A minibinder against an OB domain-containing protein from Hamiltosporidium

The target, an OB domain-containing protein from Hamiltosporidium or one domain of it, had the sequence: MLYHKIVDLTNTTKNICLSFIVIKEISVTTTKDKDIVRTYLISDETGSIEYSAWNIQFEDDDLINITGGYTSLFKGKTRLFNSKNSMINRNGKIRKVFSLEPFIN

The starting minibinder had the sequence: QLSRAERARIERALERALEELIEFLKKNIKGAKVEPEPDGTHEFALPPGWRKYFSSIMQYLQQLRELRQQLNQ

Predicted complex (target, then binder):
Amino acid sequence: MLYHKIVDLTNTTKNICLSFIVIKEISVTTTKDKDIVRTYLISDETGSIEYSAWNIQFEDDDLINITGGYTSLFKGKTRLFNSKNSMINRNGKIRKVFSLEPFIN
Amino acid sequence: QLSRAERARIERALERALEELIEFLKKNIKGAKVEPEPDGTHEFALPPGWRKYFSSIMQYLQQLRELRQQLNQ
Repeated sequence: MLYHKIVDLTNTTKNICLSFIVIKEISVTTTKDKDIVRTYLISDETGSIEYSAWNIQFEDDDLINITGGYTSLFKGKTRLFNSKNSMINRNGKIRKVFSLEPFIN
Repeated sequence: QLSRAERARIERALERALEELIEFLKKNIKGAKVEPEPDGTHEFALPPGWRKYFSSIMQYLQQLRELRQQLNQ
């Protein structure tokens, strides 16, 4: 399956297949229709973008695949969105590397 | 819906795919570790510099996901 890279996204890209890591949650809102929209900063090896995720929650450092996403301009910036028909899969998670060196006695 | 032989073949393919990911990490990202989780996802300990291998890692994860989906019919 041919995947997009964040650097290649325009403000009108449709049918996006994208792999990304979740960097952090920026905001959470609830729509009039009671949908929960969580906006995340996401990244791949080429760049970063904001993603407004509908009715799904991620954690920092989740490794995610999405199909059927689209971009649109939001407050002058390109933003990624999903629809109800998007496929979203959490394939893994990066844990932070802790120091393995022993402390000095 | 899978026969016993078909399930066993897919399970062996999963083991091989995981070994390939581990070998890729050992070869390219010194100090990287991966642990499969009970839910079929994978947790990584990745030192700095892993980002240029992001696409390769996600391709391995997609392969593992596709094989796991075959086991679930």

The site lay mainly on the target's strands. It mixed nonpolar residues (Ile21, Leu63, Ile94, Phe98) with polar ones (Ser19, Asn65, Asn89, Asn91) and charged ones (Asp44, Glu45, Arg95, Lys96). Every structure here, like every gain, loss or lack of change, was computed rather than measured. Each candidate was made from and compared with the parent, the best design so far. The starting design had no reliable placement on the target.

Ala45Pro, in the binder's second strand, was computed to be unfavorable. Neither parent nor candidate docked convincingly, so contacts offered no explanation.

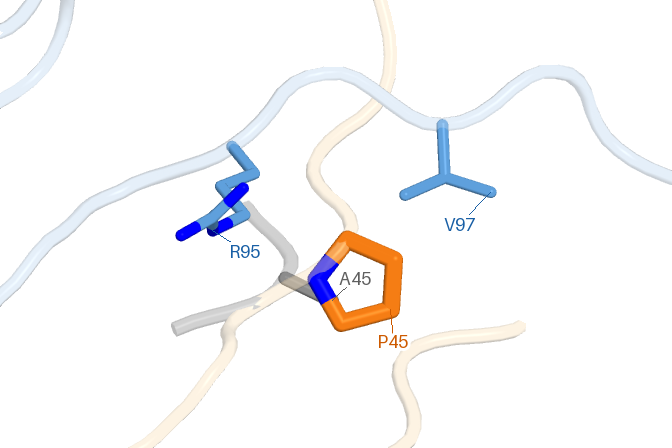
Ala45Pro, with the old side chain gray, the new one orange, and target Arg95 and Val97 blue. In every panel, a dashed line is a polar contact in that particular model; the text goes by what most predictions agree on, which may be fewer bonds.

Arg65Met, in the binder's second helix, was computed to be about neutral and was not kept. The placement remained uncertain.

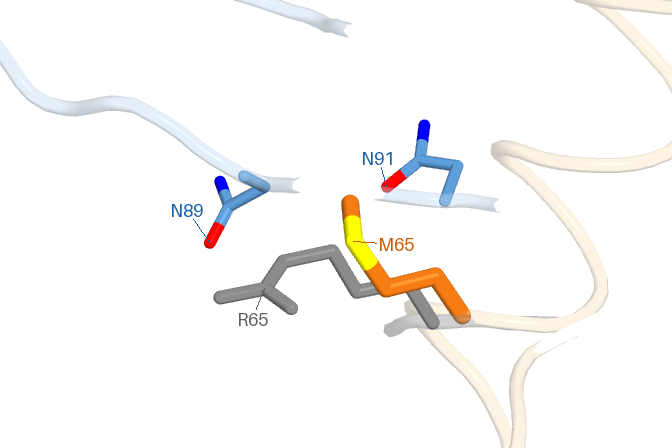
Arg65Met with target Asn89 and Asn91.

Together, Phe44Asp in the second strand and Ser55Arg in the second helix were computed to be unfavorable. There was still no dependable interface to interpret.

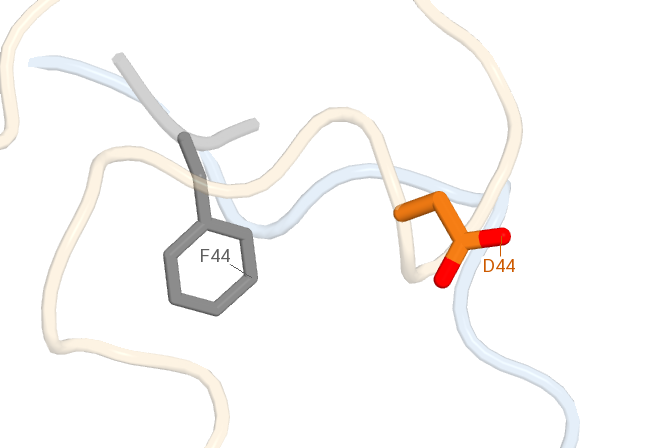
Phe44Asp, with the old binder laid onto the new pose and no target residue near enough to draw.

The helix mutation Leu61Glu made little computed difference. The added charge left the docking unresolved, and the starting design remained the parent.

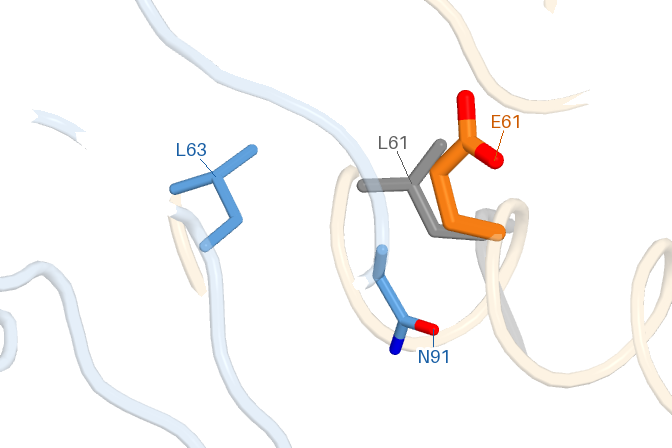
Leu61Glu with target Leu63 and Asn91.

Leu46Met with Gln62Arg was computed to be strongly favorable, and this candidate became the parent. A defined complex emerged. In the binder's strand, Met46 rested against target Ile94 and formed backbone hydrogen bonds with target Lys96 and Phe98. In the helix, Arg62 lay against target Tyr3 and Asn65 and hydrogen-bonded to target Ser19. Flexible methionine may have eased strand pairing, and long arginine may have reached polar partners, but their contributions could not be separated.

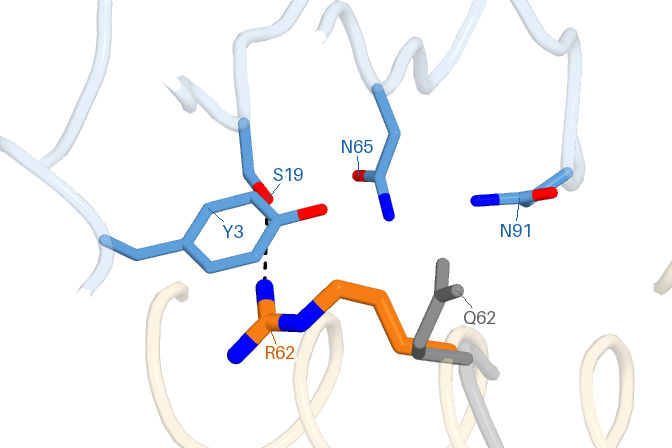
Gln62Arg with target Tyr3, Ser19, Asn65 and Asn91.

The helix mutations Trp50Val and Leu61Asn were jointly computed to be strongly unfavorable. Tryptophan had covered target Ile21 and Ile94, whereas valine found no stable contact. In a different pose, binder residue 61 went from touching target Asn91 to hydrogen-bonding with target Ile64, Asn65 and Asn91. These polar contacts apparently did not make up for the lost nonpolar burial.

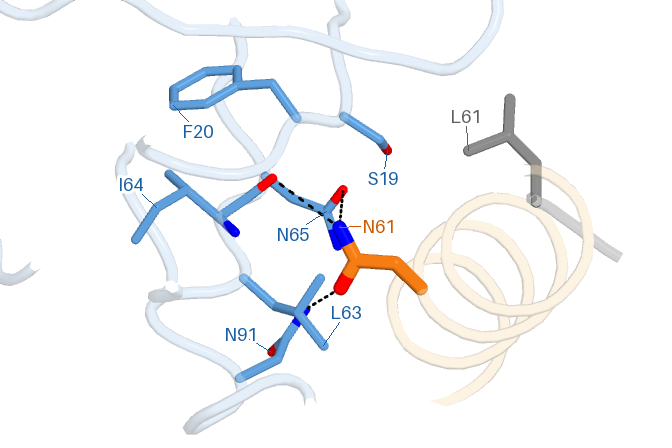
Leu61Asn with target Leu63, Ile64, Asn65 and Asn91, the old binder laid onto the new pose.

Arg65Gln was computed to be highly unfavorable. Arginine had lain against target Asn89 and hydrogen-bonded to target Asn91; glutamine met target Asn65 instead. The binder shifted, its His42 losing backbone pairing with target Asn91 and its Trp50 leaving target Ile21. Arginine's reach probably helped hold the helix in place.

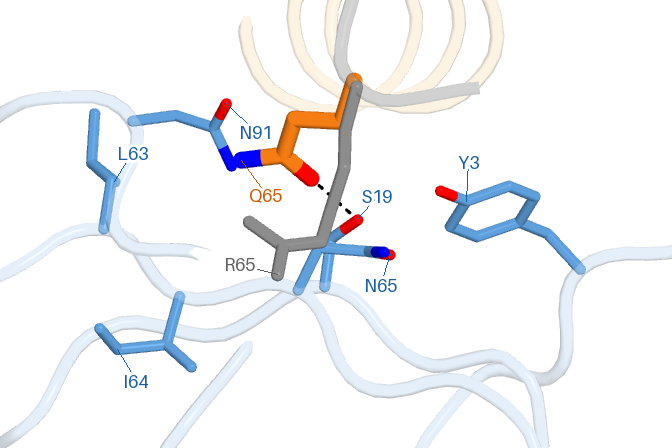
Arg65Gln with target Asn65 and Asn91, the old binder laid onto the new pose.

For Ala45Tyr with Pro47Leu, the computed effect was strongly unfavorable. Alanine had grazed target Lys96 and Phe98, and the loop proline had rested on target Leu100, but the candidate had no clear placement. Added bulk, lost rigidity or both may have been responsible.

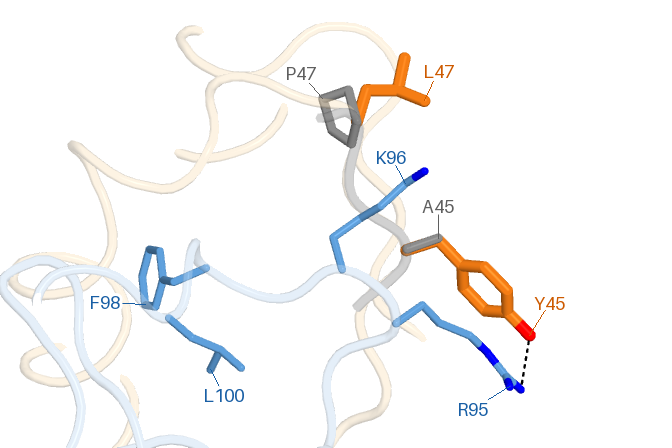
Ala45Tyr and Pro47Leu with target Arg95, Lys96, Phe98 and Leu100.

Ala45Ile alone was computed to be unfavorable. Isoleucine engaged target Arg95 and Val97 rather than Lys96 and Phe98, and the backbone of binder Met46 bonded to these new partners. As the binder slid, its Trp50 left target Ile21 and its Phe54 left target Ser19. The parent's strand alignment seemed to have little room for a branched side chain here.

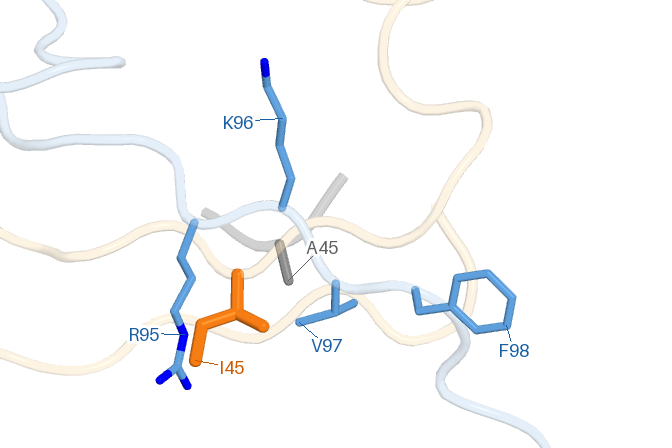
Ala45Ile with target Arg95, Lys96, Val97 and Phe98.

Combining Glu43Lys with Arg62Gln was computed to be very unfavorable. On the strand, a salt bridge to target Arg95 gave way to neighboring positive charges. On the helix, glutamine kept contact with target Tyr3 but lacked arginine's contacts with target Ser19 and Asn65. Either change could have been costly.

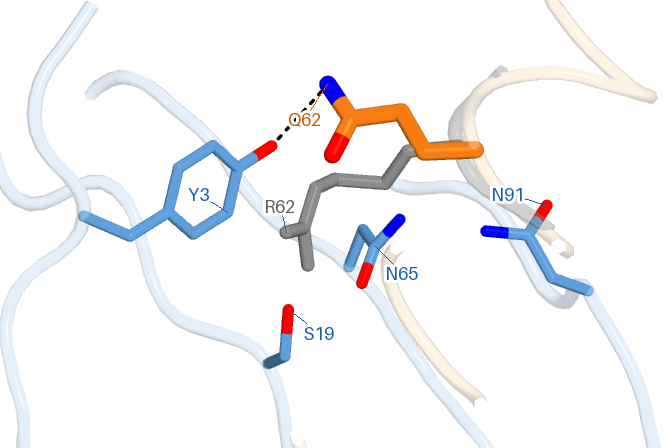
Arg62Gln with target Tyr3, Ser19, Asn65 and Asn91.

Phe44Gln was computed to be strongly unfavorable. Phenylalanine had nestled against target Leu63 and Ile94 while its backbone paired with target Lys93 and Arg95. Glutamine offered the same backbone groups, yet the docking became uncertain, suggesting that the pairing needed a hydrophobic anchor.

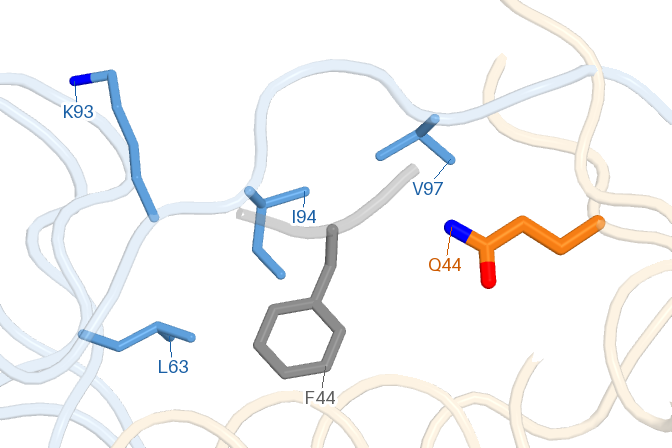
Phe44Gln with target Leu63, Lys93, Ile94 and Val97, the candidate laid onto the parent's pose.

The candidate carrying Glu43Val and Trp50Ala was computed to be far less favorable than the parent. Valine still touched target Arg95 but could not form glutamate's salt bridge, and alanine fell short of target Ile21 and Ile94. Charge pairing and nonpolar cover were lost together, leaving their separate costs unknown.

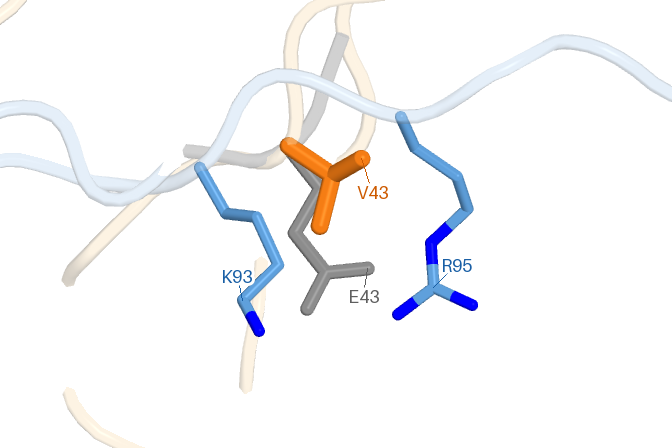
Glu43Val with target Lys93 and Arg95.

Thr41Tyr with Pro47Asp was also computed to be strongly unfavorable. The strand threonine had contacted target Asn91 and the proline target Leu100; afterward, no dependable complex remained. Tyrosine may have crowded the strand, or aspartate may have suited the nonpolar leucine poorly.

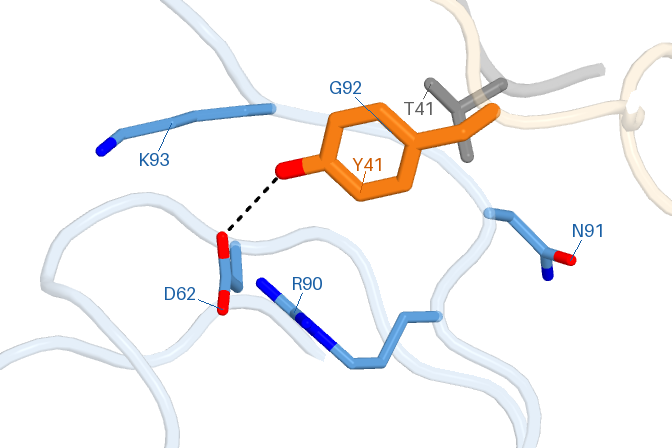
Thr41Tyr with target Arg90, Asn91, Gly92 and Lys93.

The computed effect of Phe44Met with Met46Phe was highly unfavorable. Both original residues had touched target Ile94 and paired with the target's backbone, and exchanging them left the placement unresolved. Since composition was unchanged, the shape at each position probably mattered beyond hydrophobicity alone.

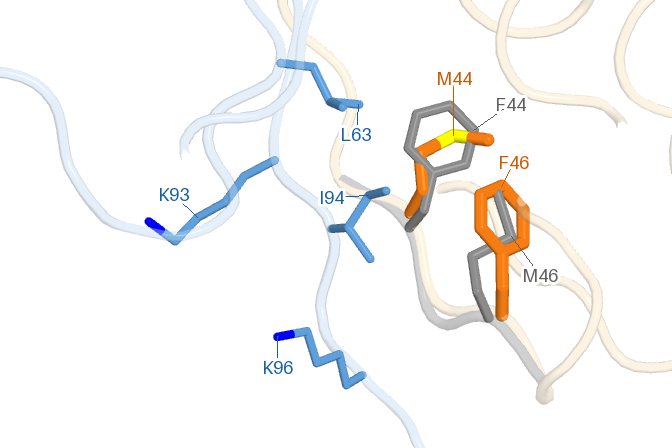
Phe44Met and Met46Phe with target Leu63, Lys93, Ile94 and Lys96.

Arg51Met, in the second helix, was computed to be favorable and was carried into the new parent. Arginine had hydrogen-bonded to target Ser43 and the backbone of target Asp44. Methionine instead settled against target Ile21 and Asp44. It plausibly extended the nonpolar patch formed by binder Trp50 and Phe54, without the cost of stripping water from a charged group.

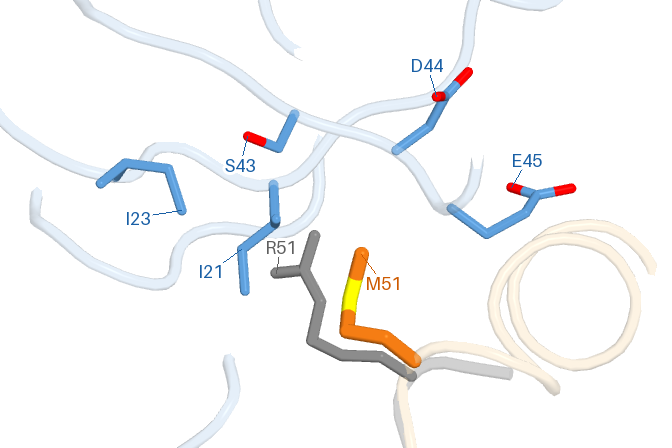
Arg51Met with target Ile21, Ile23, Ser43, Asp44 and Glu45.

On this parent, Ala45Pro was computed to be strongly unfavorable. Alanine had fitted against target Lys96 and Phe98, whereas proline met target Arg95. Binder Met46 switched backbone partners from target Lys96 and Phe98 to Arg95 and Val97, and binder His42 lost its pairing with target Asn91. Proline, with its constrained ring and missing amide hydrogen, likely pushed the strand out of register.

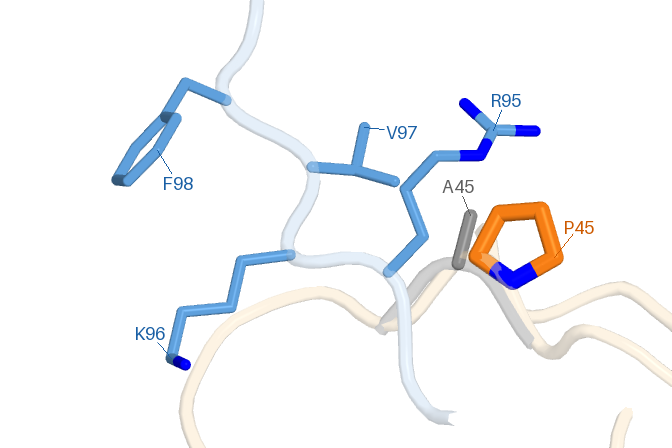
Ala45Pro with target Arg95, Lys96, Val97 and Phe98.

Asp39Ser and Met46Arg together were computed to be very unfavorable. The loop aspartate had only brushed target Arg90, while methionine had paired with the backbone of target Lys96 and Phe98. The candidate could not be placed reliably. A new positive charge near target Lys96 was one possible cause, though neither mutation was tested alone.

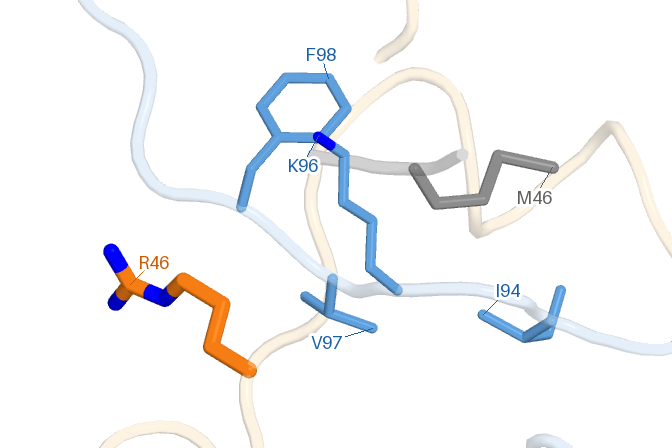
Met46Arg with target Ile94, Lys96, Val97 and Phe98, the candidate laid onto the parent's pose.

Phe44Leu was computed to be unfavorable. Leucine preserved the backbone bonds to target Lys93 and Arg95 and the contact with target Ile94, but no longer reached target Leu63. Binder Met46 also lost its pairing with target Lys96 and Phe98. A smaller hydrophobic side chain seemed only a partial substitute for the ring.

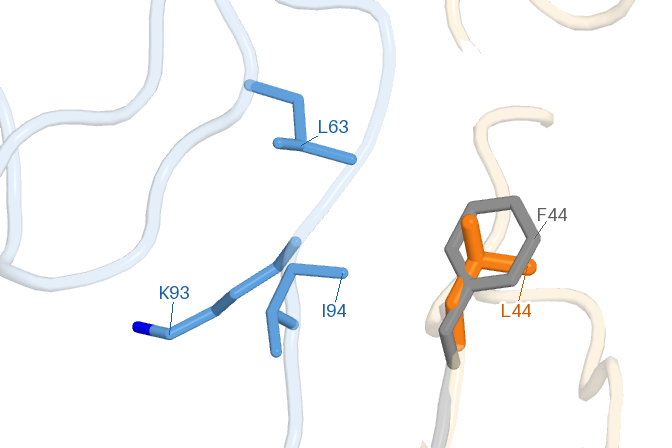
Phe44Leu with target Leu63, Lys93 and Ile94.

The best design overall carried Leu46Met, Arg51Met and Gln62Arg. It was computed to be far more favorable than the start and had a confidently predicted interface.

Its sequence was: QLSRAERARIERALERALEELIEFLKKNIKGAKVEPEPDGTHEFAMPPGWMKYFSSIMQYLRQLRELRQQLNQ

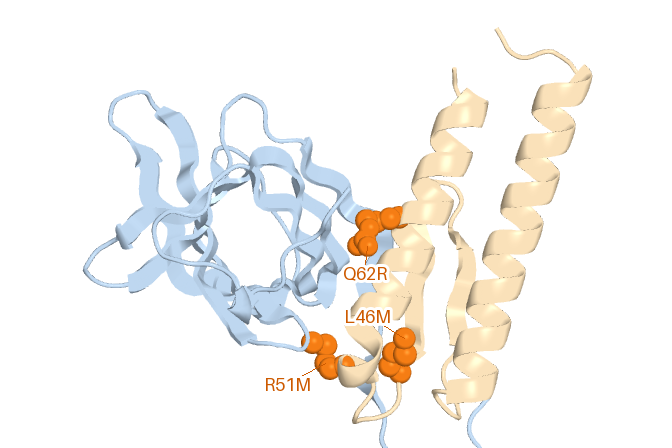
The final complex, with the target pale blue, the binder pale orange and side chains that differ from the start as orange spheres.

The predictions favored a binder strand, spanning residues 41 to 46, paired with the target's backbone from Asn91 to Phe98. On that strand they preferred Glu43 opposite target Arg95, aromatic Phe44 against target Leu63 and Ile94, small Ala45, and flexible, uncharged Met46. Binder Pro47 and Pro48 continued the interface over target Val97 to Leu100.

On the binder's helix, the predictions favored large nonpolar side chains, with Trp50, Met51 and Phe54 around target Ile21 and Met58 on target Leu63, followed by long polar Arg62 and Arg65 reaching target Ser19, Asn65 and Asn89. Single mutations supported the preferences at binder positions 44, 45, 51 and 65; the rest depended on paired mutations or modelled contacts alone. The changes to avoid, by these predictions, were proline or bulk at position 45, a smaller or polar residue at 44 and glutamine at 65, and more tentatively a small residue at 50, loss of proline at 47, or positive charge at 43 or 46.